User: The target is an ankyrin repeat domain-containing protein from Actinomycetes.

Target sequence: MTNTDIDRETLRELADEGNEVALERLADMADAAGDLGELSELLDEGCMHAGFLLTRRAVANGDLRELQQISDAGYDEAGSELNRLLEAPAGGHEGPGSDRLP

Starting minibinder: SDEERRAEAKKAIRELLEALINATDEEEIRRLFRKLRFQVREYFKDSPSEQEKKFKIFRILKRYEKKAKKIKDPEERREFFRELMKEVMEELQ

All structures and binding effects here are computed predictions, not measurements.

In the first round, what does the binder's R59→K do?

Reply: It is predicted to weaken binding sharply. R59, on binder helix 3, lies against the target's E20, L23 and G46, forming a salt bridge with E20 and a hydrogen bond to the G46 backbone. Lysine keeps the charge, yet the binder has no reliable placement, suggesting that arginine's reach and flat guanidinium group matter.

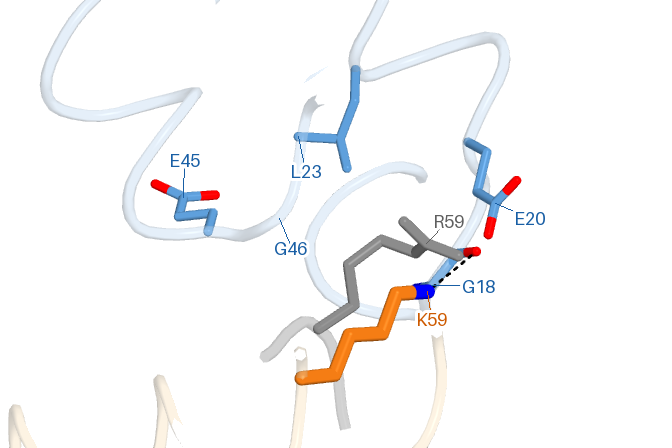
R59→K near target E20, L23 and G46, with the old side chain gray, the new one orange and target residues blue. Throughout, dashed lines are the polar contacts of just the one model drawn; the text counts only contacts that most of the models share.

User: What about R59→A?

Reply: The modelled interaction gets much weaker, and the binding mode becomes uncertain. A methyl group can neither pair with target E20 nor offer much surface to L23.

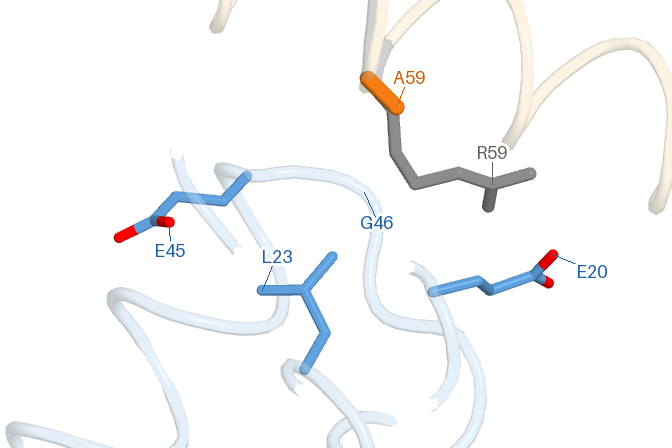
R59→A overlaid on the earlier pose, near target E20, L23 and G46.

User: And R59→N?

Reply: This ranks far worse, with no dependable pose. Asparagine can donate hydrogen bonds, but is neutral and probably too short to link target E20 and G46.

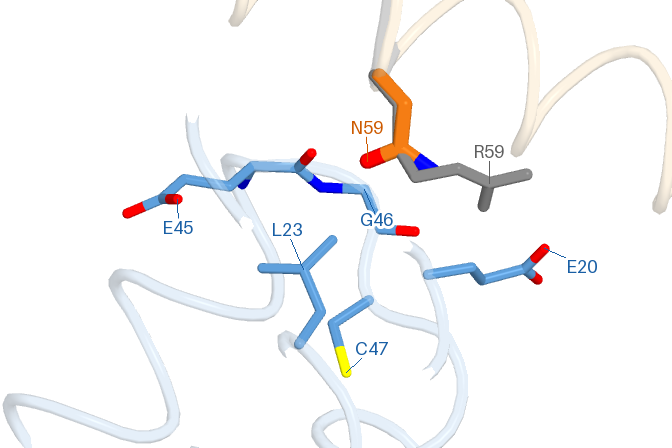
R59→N overlaid on the earlier pose, near target E20, L23 and G46.

User: How does Q51→F fare?

Reply: It is predicted to be very damaging. Q51, also on helix 3, rests on target M48, Y75 and D76 and hydrogen-bonds to the D76 backbone. A phenyl ring cannot make that bond, which may be why no convincing complex emerges.

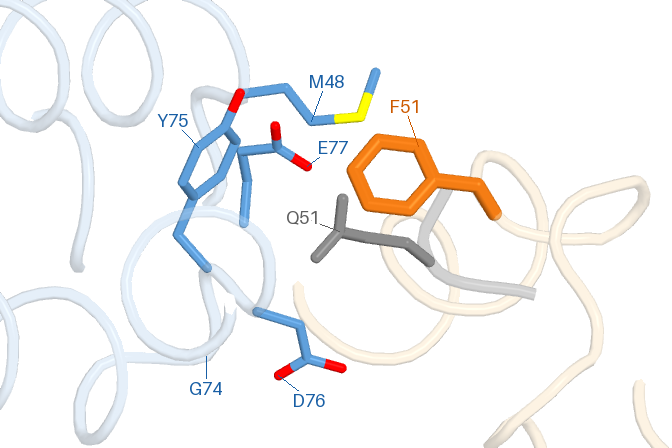
Q51→F near target M48, Y75 and D76.

User: And Q51→P?

Reply: Predicted binding weakens greatly, leaving the pose unresolved. Proline also lacks the amide that bonds to target D76, and it may distort the helix as well.

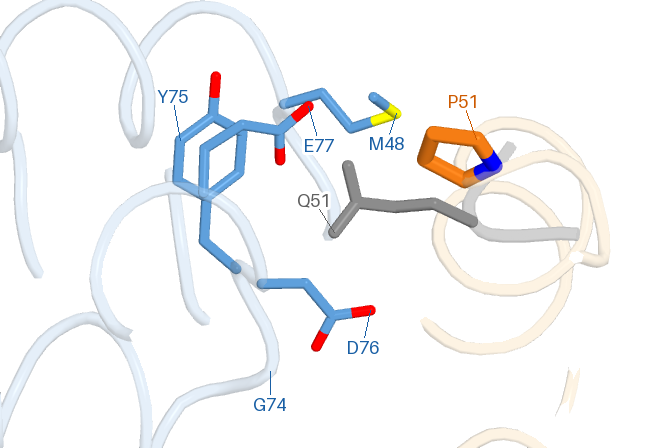
Q51→P overlaid on the earlier pose, near target M48, Y75 and D76.

User: What happens with P48→S?

Reply: It is predicted to be tolerated, ranking about level, so the starting design remains the incumbent. This binder loop proline only grazes target D76, and serine makes no consistent contact. Binder F55 picks up target C47, without evident benefit.

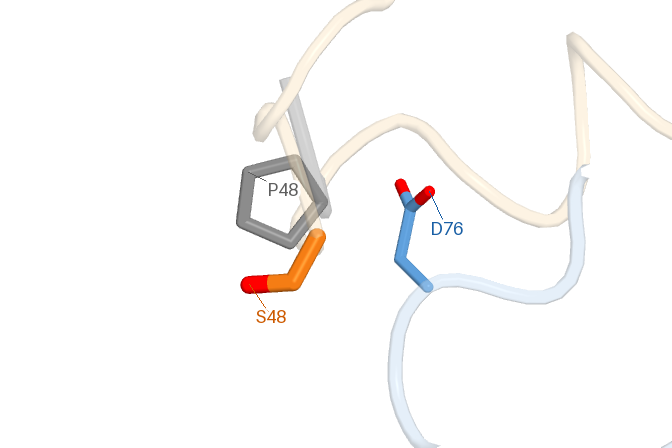
P48→S near target D76.

User: What does R63→V do?

Reply: It is predicted to strengthen binding greatly, and the variant becomes the incumbent. On helix 3, arginine leans on target E17 without forming a salt bridge, and valine keeps that contact. A compact side chain may provide the same packing with less flexibility to lose. Binder F55 also gains target C47, but that happened with P48→S too, so the contacts do not explain the size of the gain.

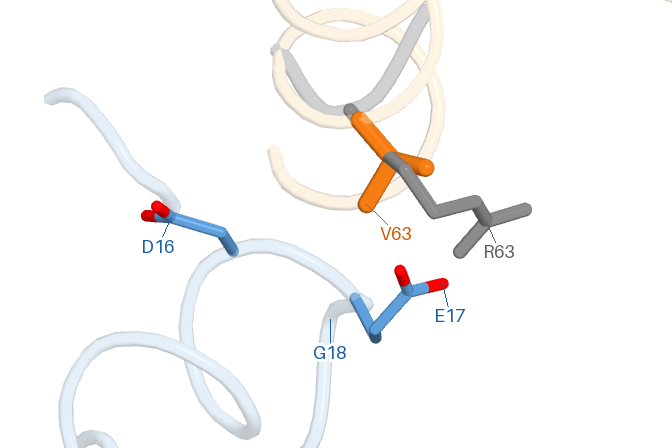
R63→V near target D16, E17 and G18.

User: With V63 in place, what about K66→P?

Reply: That ranks far below the incumbent, and the binder's position becomes doubtful. K66 forms salt bridges with target D16 and E45, despite the like charge of nearby R12. Proline removes those pairings and probably disrupts helix 3, and the two effects cannot be separated here.

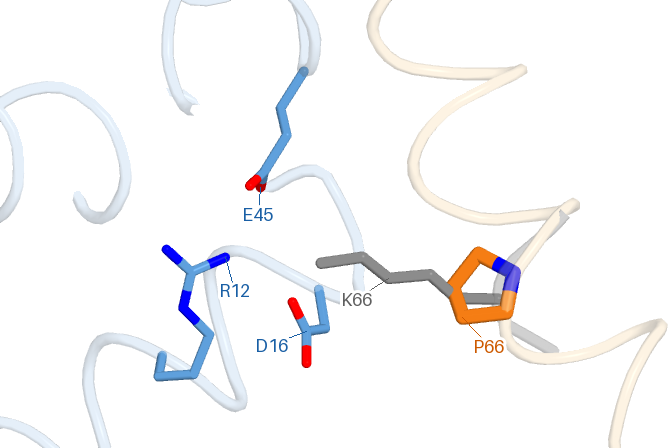
K66→P overlaid on the earlier pose, near target R12, D16 and E45.

User: And F55→R?

Reply: The modelled interaction gets far weaker, with no credible docking. F55 extends from helix 3 into a patch formed by target L43, G46, C47, M48, G74 and Y75. Glycines leave room for a ring to lie close to the backbone, and a flexible, charged arginine probably suits this largely nonpolar site poorly.

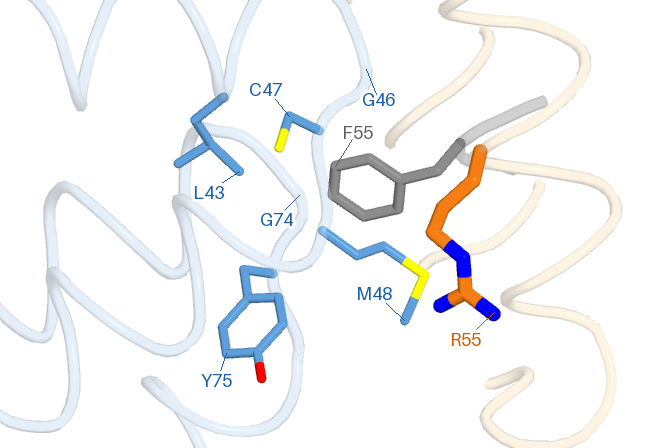
F55→R overlaid on the earlier pose, near target L43, G46, M48 and Y75.

User: How about R59→Q?

Reply: It is predicted to be highly damaging, and the pose is unreliable. Glutamine is longer than asparagine, but still cannot reproduce arginine's salt bridge to target E20.

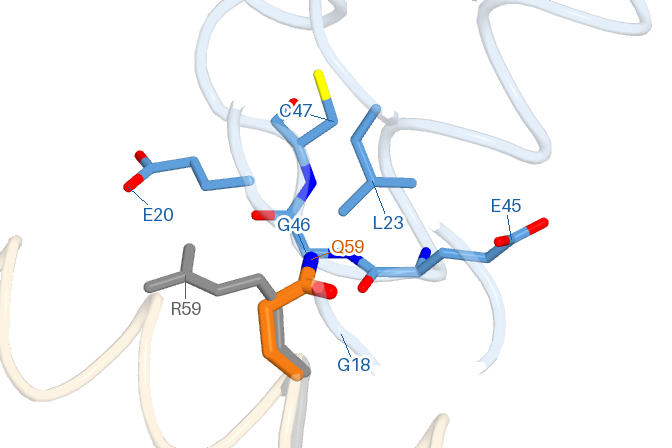
R59→Q overlaid on the earlier pose, near target E20, L23 and G46.

User: What comes of R41→Y?

Reply: This change is predicted to be advantageous and joins V63 in the incumbent. R41, on helix 2, touches target D72, A73 and G74 and hydrogen-bonds to the D72 backbone. Tyrosine keeps only the G74 contact, but binder R37 gains hydrogen bonds to the backbones of target L43, D44 and A73. The benefit may therefore be indirect, with R37 settling in once the neighbouring arginine is gone.

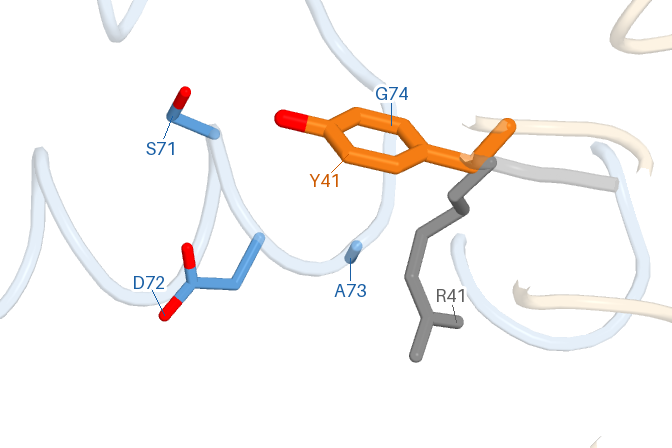
R41→Y near target D72, A73 and G74.

User: What about K62→D?

Reply: It ranks much worse, and no trustworthy pose remains. K62, on helix 3, lies against target E45. Aspartate shortens the side chain and brings negative charge toward that glutamate, so repulsion is a likely cause.

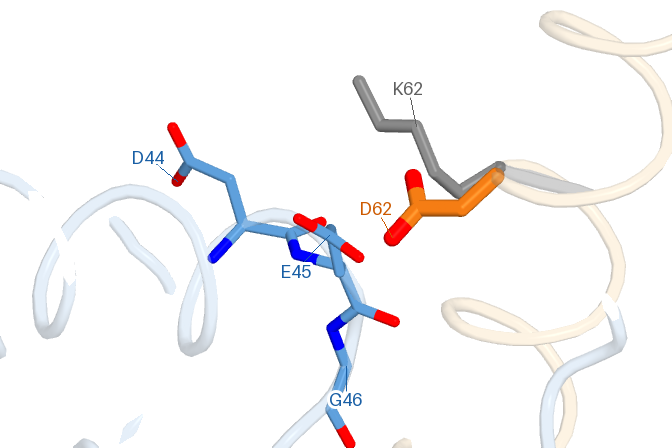
K62→D overlaid on the earlier pose, near target D44, E45 and G46.

User: And Q51→A?

Reply: Binding is predicted to weaken severely, with the placement uncertain. Glutamine's packing on target M48 and its bond to the D76 backbone are beyond alanine. Since alanine is small and suits helices, the missing amide is a better common explanation for the Q51 results than crowding or distortion.

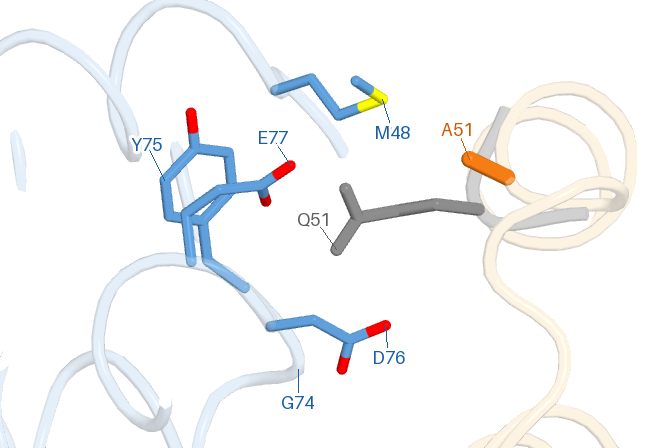
Q51→A overlaid on the earlier pose, near target M48, Y75 and D76.

User: How does E52→L do?

Reply: The modelled interaction gets much weaker, and the complex is no longer well defined. E52, on helix 3, only brushes target M48 in the incumbent, so the contacts do not account for so large a loss.

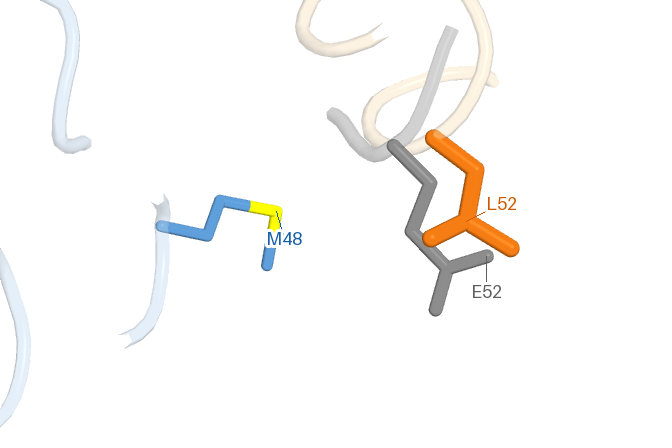
E52→L overlaid on the earlier pose, near target M48.

User: What does Y41→L do?

Reply: It ranks better, and leucine replaces tyrosine in the incumbent. Tyrosine rests on target G74, whereas leucine just skims D72, A73 and G74. Binder R37 loses its bond to target L43, and F55 its contact with C47, so the contacts do not explain the improvement. Leucine's preference for helices may help, and close contact from position 41 appears unnecessary.

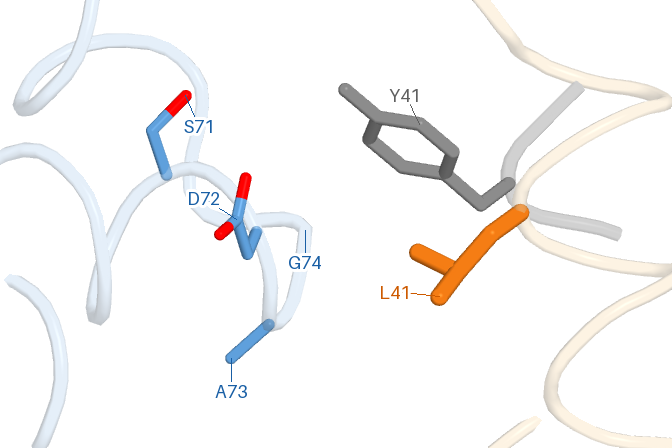
Y41→L near target D72, A73 and G74.

User: And K54→E?

Reply: It is predicted to be strongly damaging, with no clear binding mode. From helix 3, K54 hydrogen-bonds to the target's G74 backbone and forms a salt bridge with D76. Glutamate can replace neither interaction and probably repels D76.

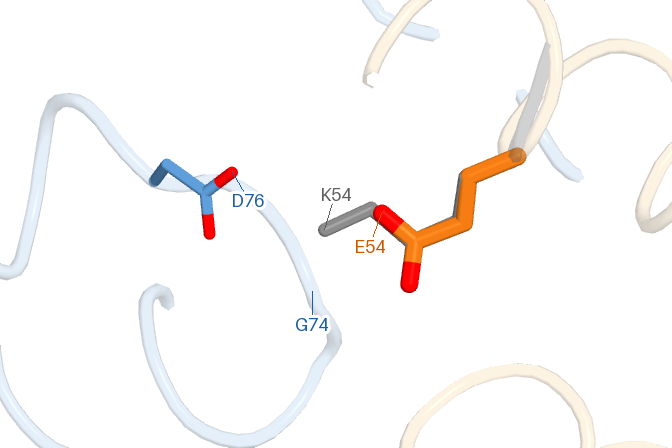
K54→E overlaid on the earlier pose, near target G74 and D76.

User: What about R59→D?

Reply: The variant ranks far worse and cannot be placed with confidence. In the incumbent, R59 still pairs with target E20 and lies on L23 and G46. Aspartate is short and shares the charge of E20. Together with the other replacements, this suggests a need for both arginine's charge and its shape.

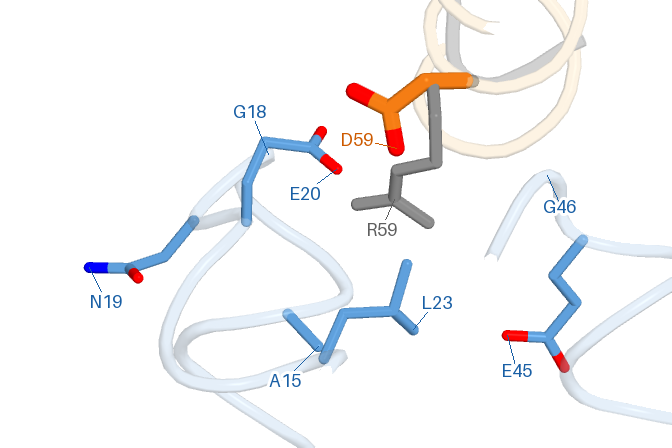
R59→D overlaid on the earlier pose, near target E20, L23 and G46.

User: How does F55→Y fare?

Reply: It is predicted to weaken binding substantially. Tyrosine keeps phenylalanine's contacts with target L43, G46, M48, G74 and Y75, and even adds hydrogen bonds to the G74 and Y75 backbones, so the contacts alone do not explain the loss. Burying the hydroxyl may cost more than those bonds repay. As with arginine, the site seems to resist a polar group.

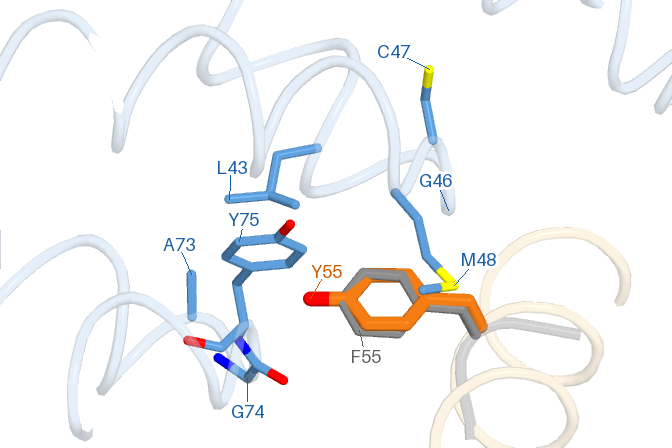
F55→Y near target L43, M48, G74 and Y75.

User: And E52→D?

Reply: This is predicted to be tolerated, with little difference, and the incumbent keeps E52. Glutamate lies against target M48, while the shorter aspartate hardly reaches it. Set beside the leucine result, this suggests that an acidic or polar group matters more here than the packing does.

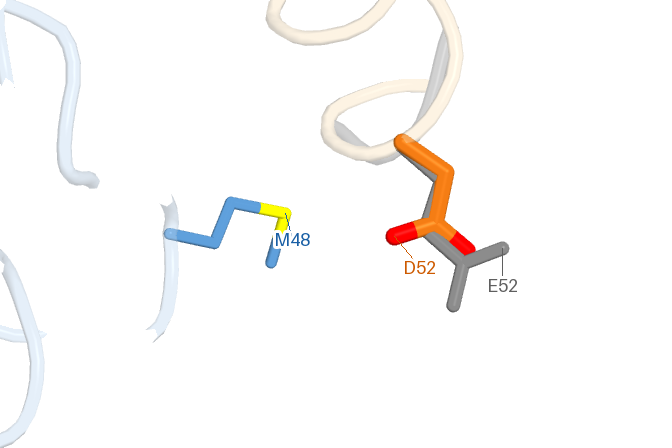
E52→D near target M48.

User: Which design is best overall, and what does this target want from a binder?

Reply: The best carries R63→V and R41→L, the latter reached by way of tyrosine. It ranks far better than the start, and its interface is predicted with confidence.

Final sequence: SDEERRAEAKKAIRELLEALINATDEEEIRRLFRKLRFQVLEYFKDSPSEQEKKFKIFRILKVYEKKAKKIKDPEERREFFRELMKEVMEELQ

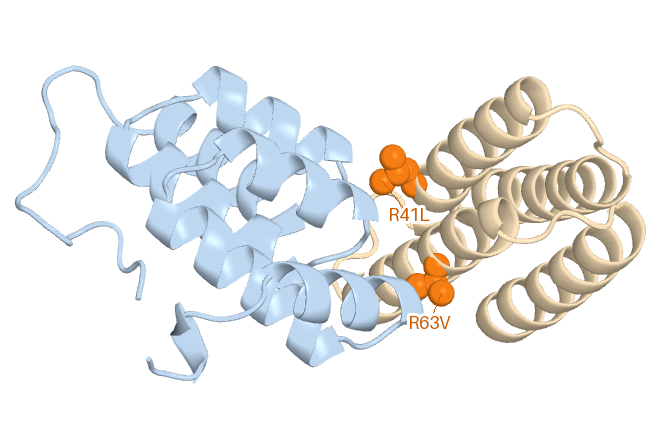
The final complex, with the target pale blue, the binder pale orange and side chains that differ from the start as orange spheres.

The predictions favor an interface carried by binder helix 3, with a nonpolar ring surrounded by polar and positive side chains. Position 55 prefers phenylalanine, lying among target L43, G46, M48, G74 and Y75. Position 59 prefers arginine for target E20, L23 and G46, and even lysine does not substitute. Position 51 favors glutamine, which bonds to the D76 backbone.

Lysines suit the target's acidic surface, with K54 at D76, K62 at E45, and K66 at D16 and E45. Binder K67 also pairs with target E17, and R37 with D44, though neither was varied. Positive charge is not needed everywhere: valine at 63 and leucine at 41 rank above arginine, while position 52 accepts either acidic residue and loop position 48 accepts serine.

The predictions argue against acidic residues at 54, 59 or 62, polar groups at 55, leucine at 52, loss of the amide at 51, and proline within the binding helix.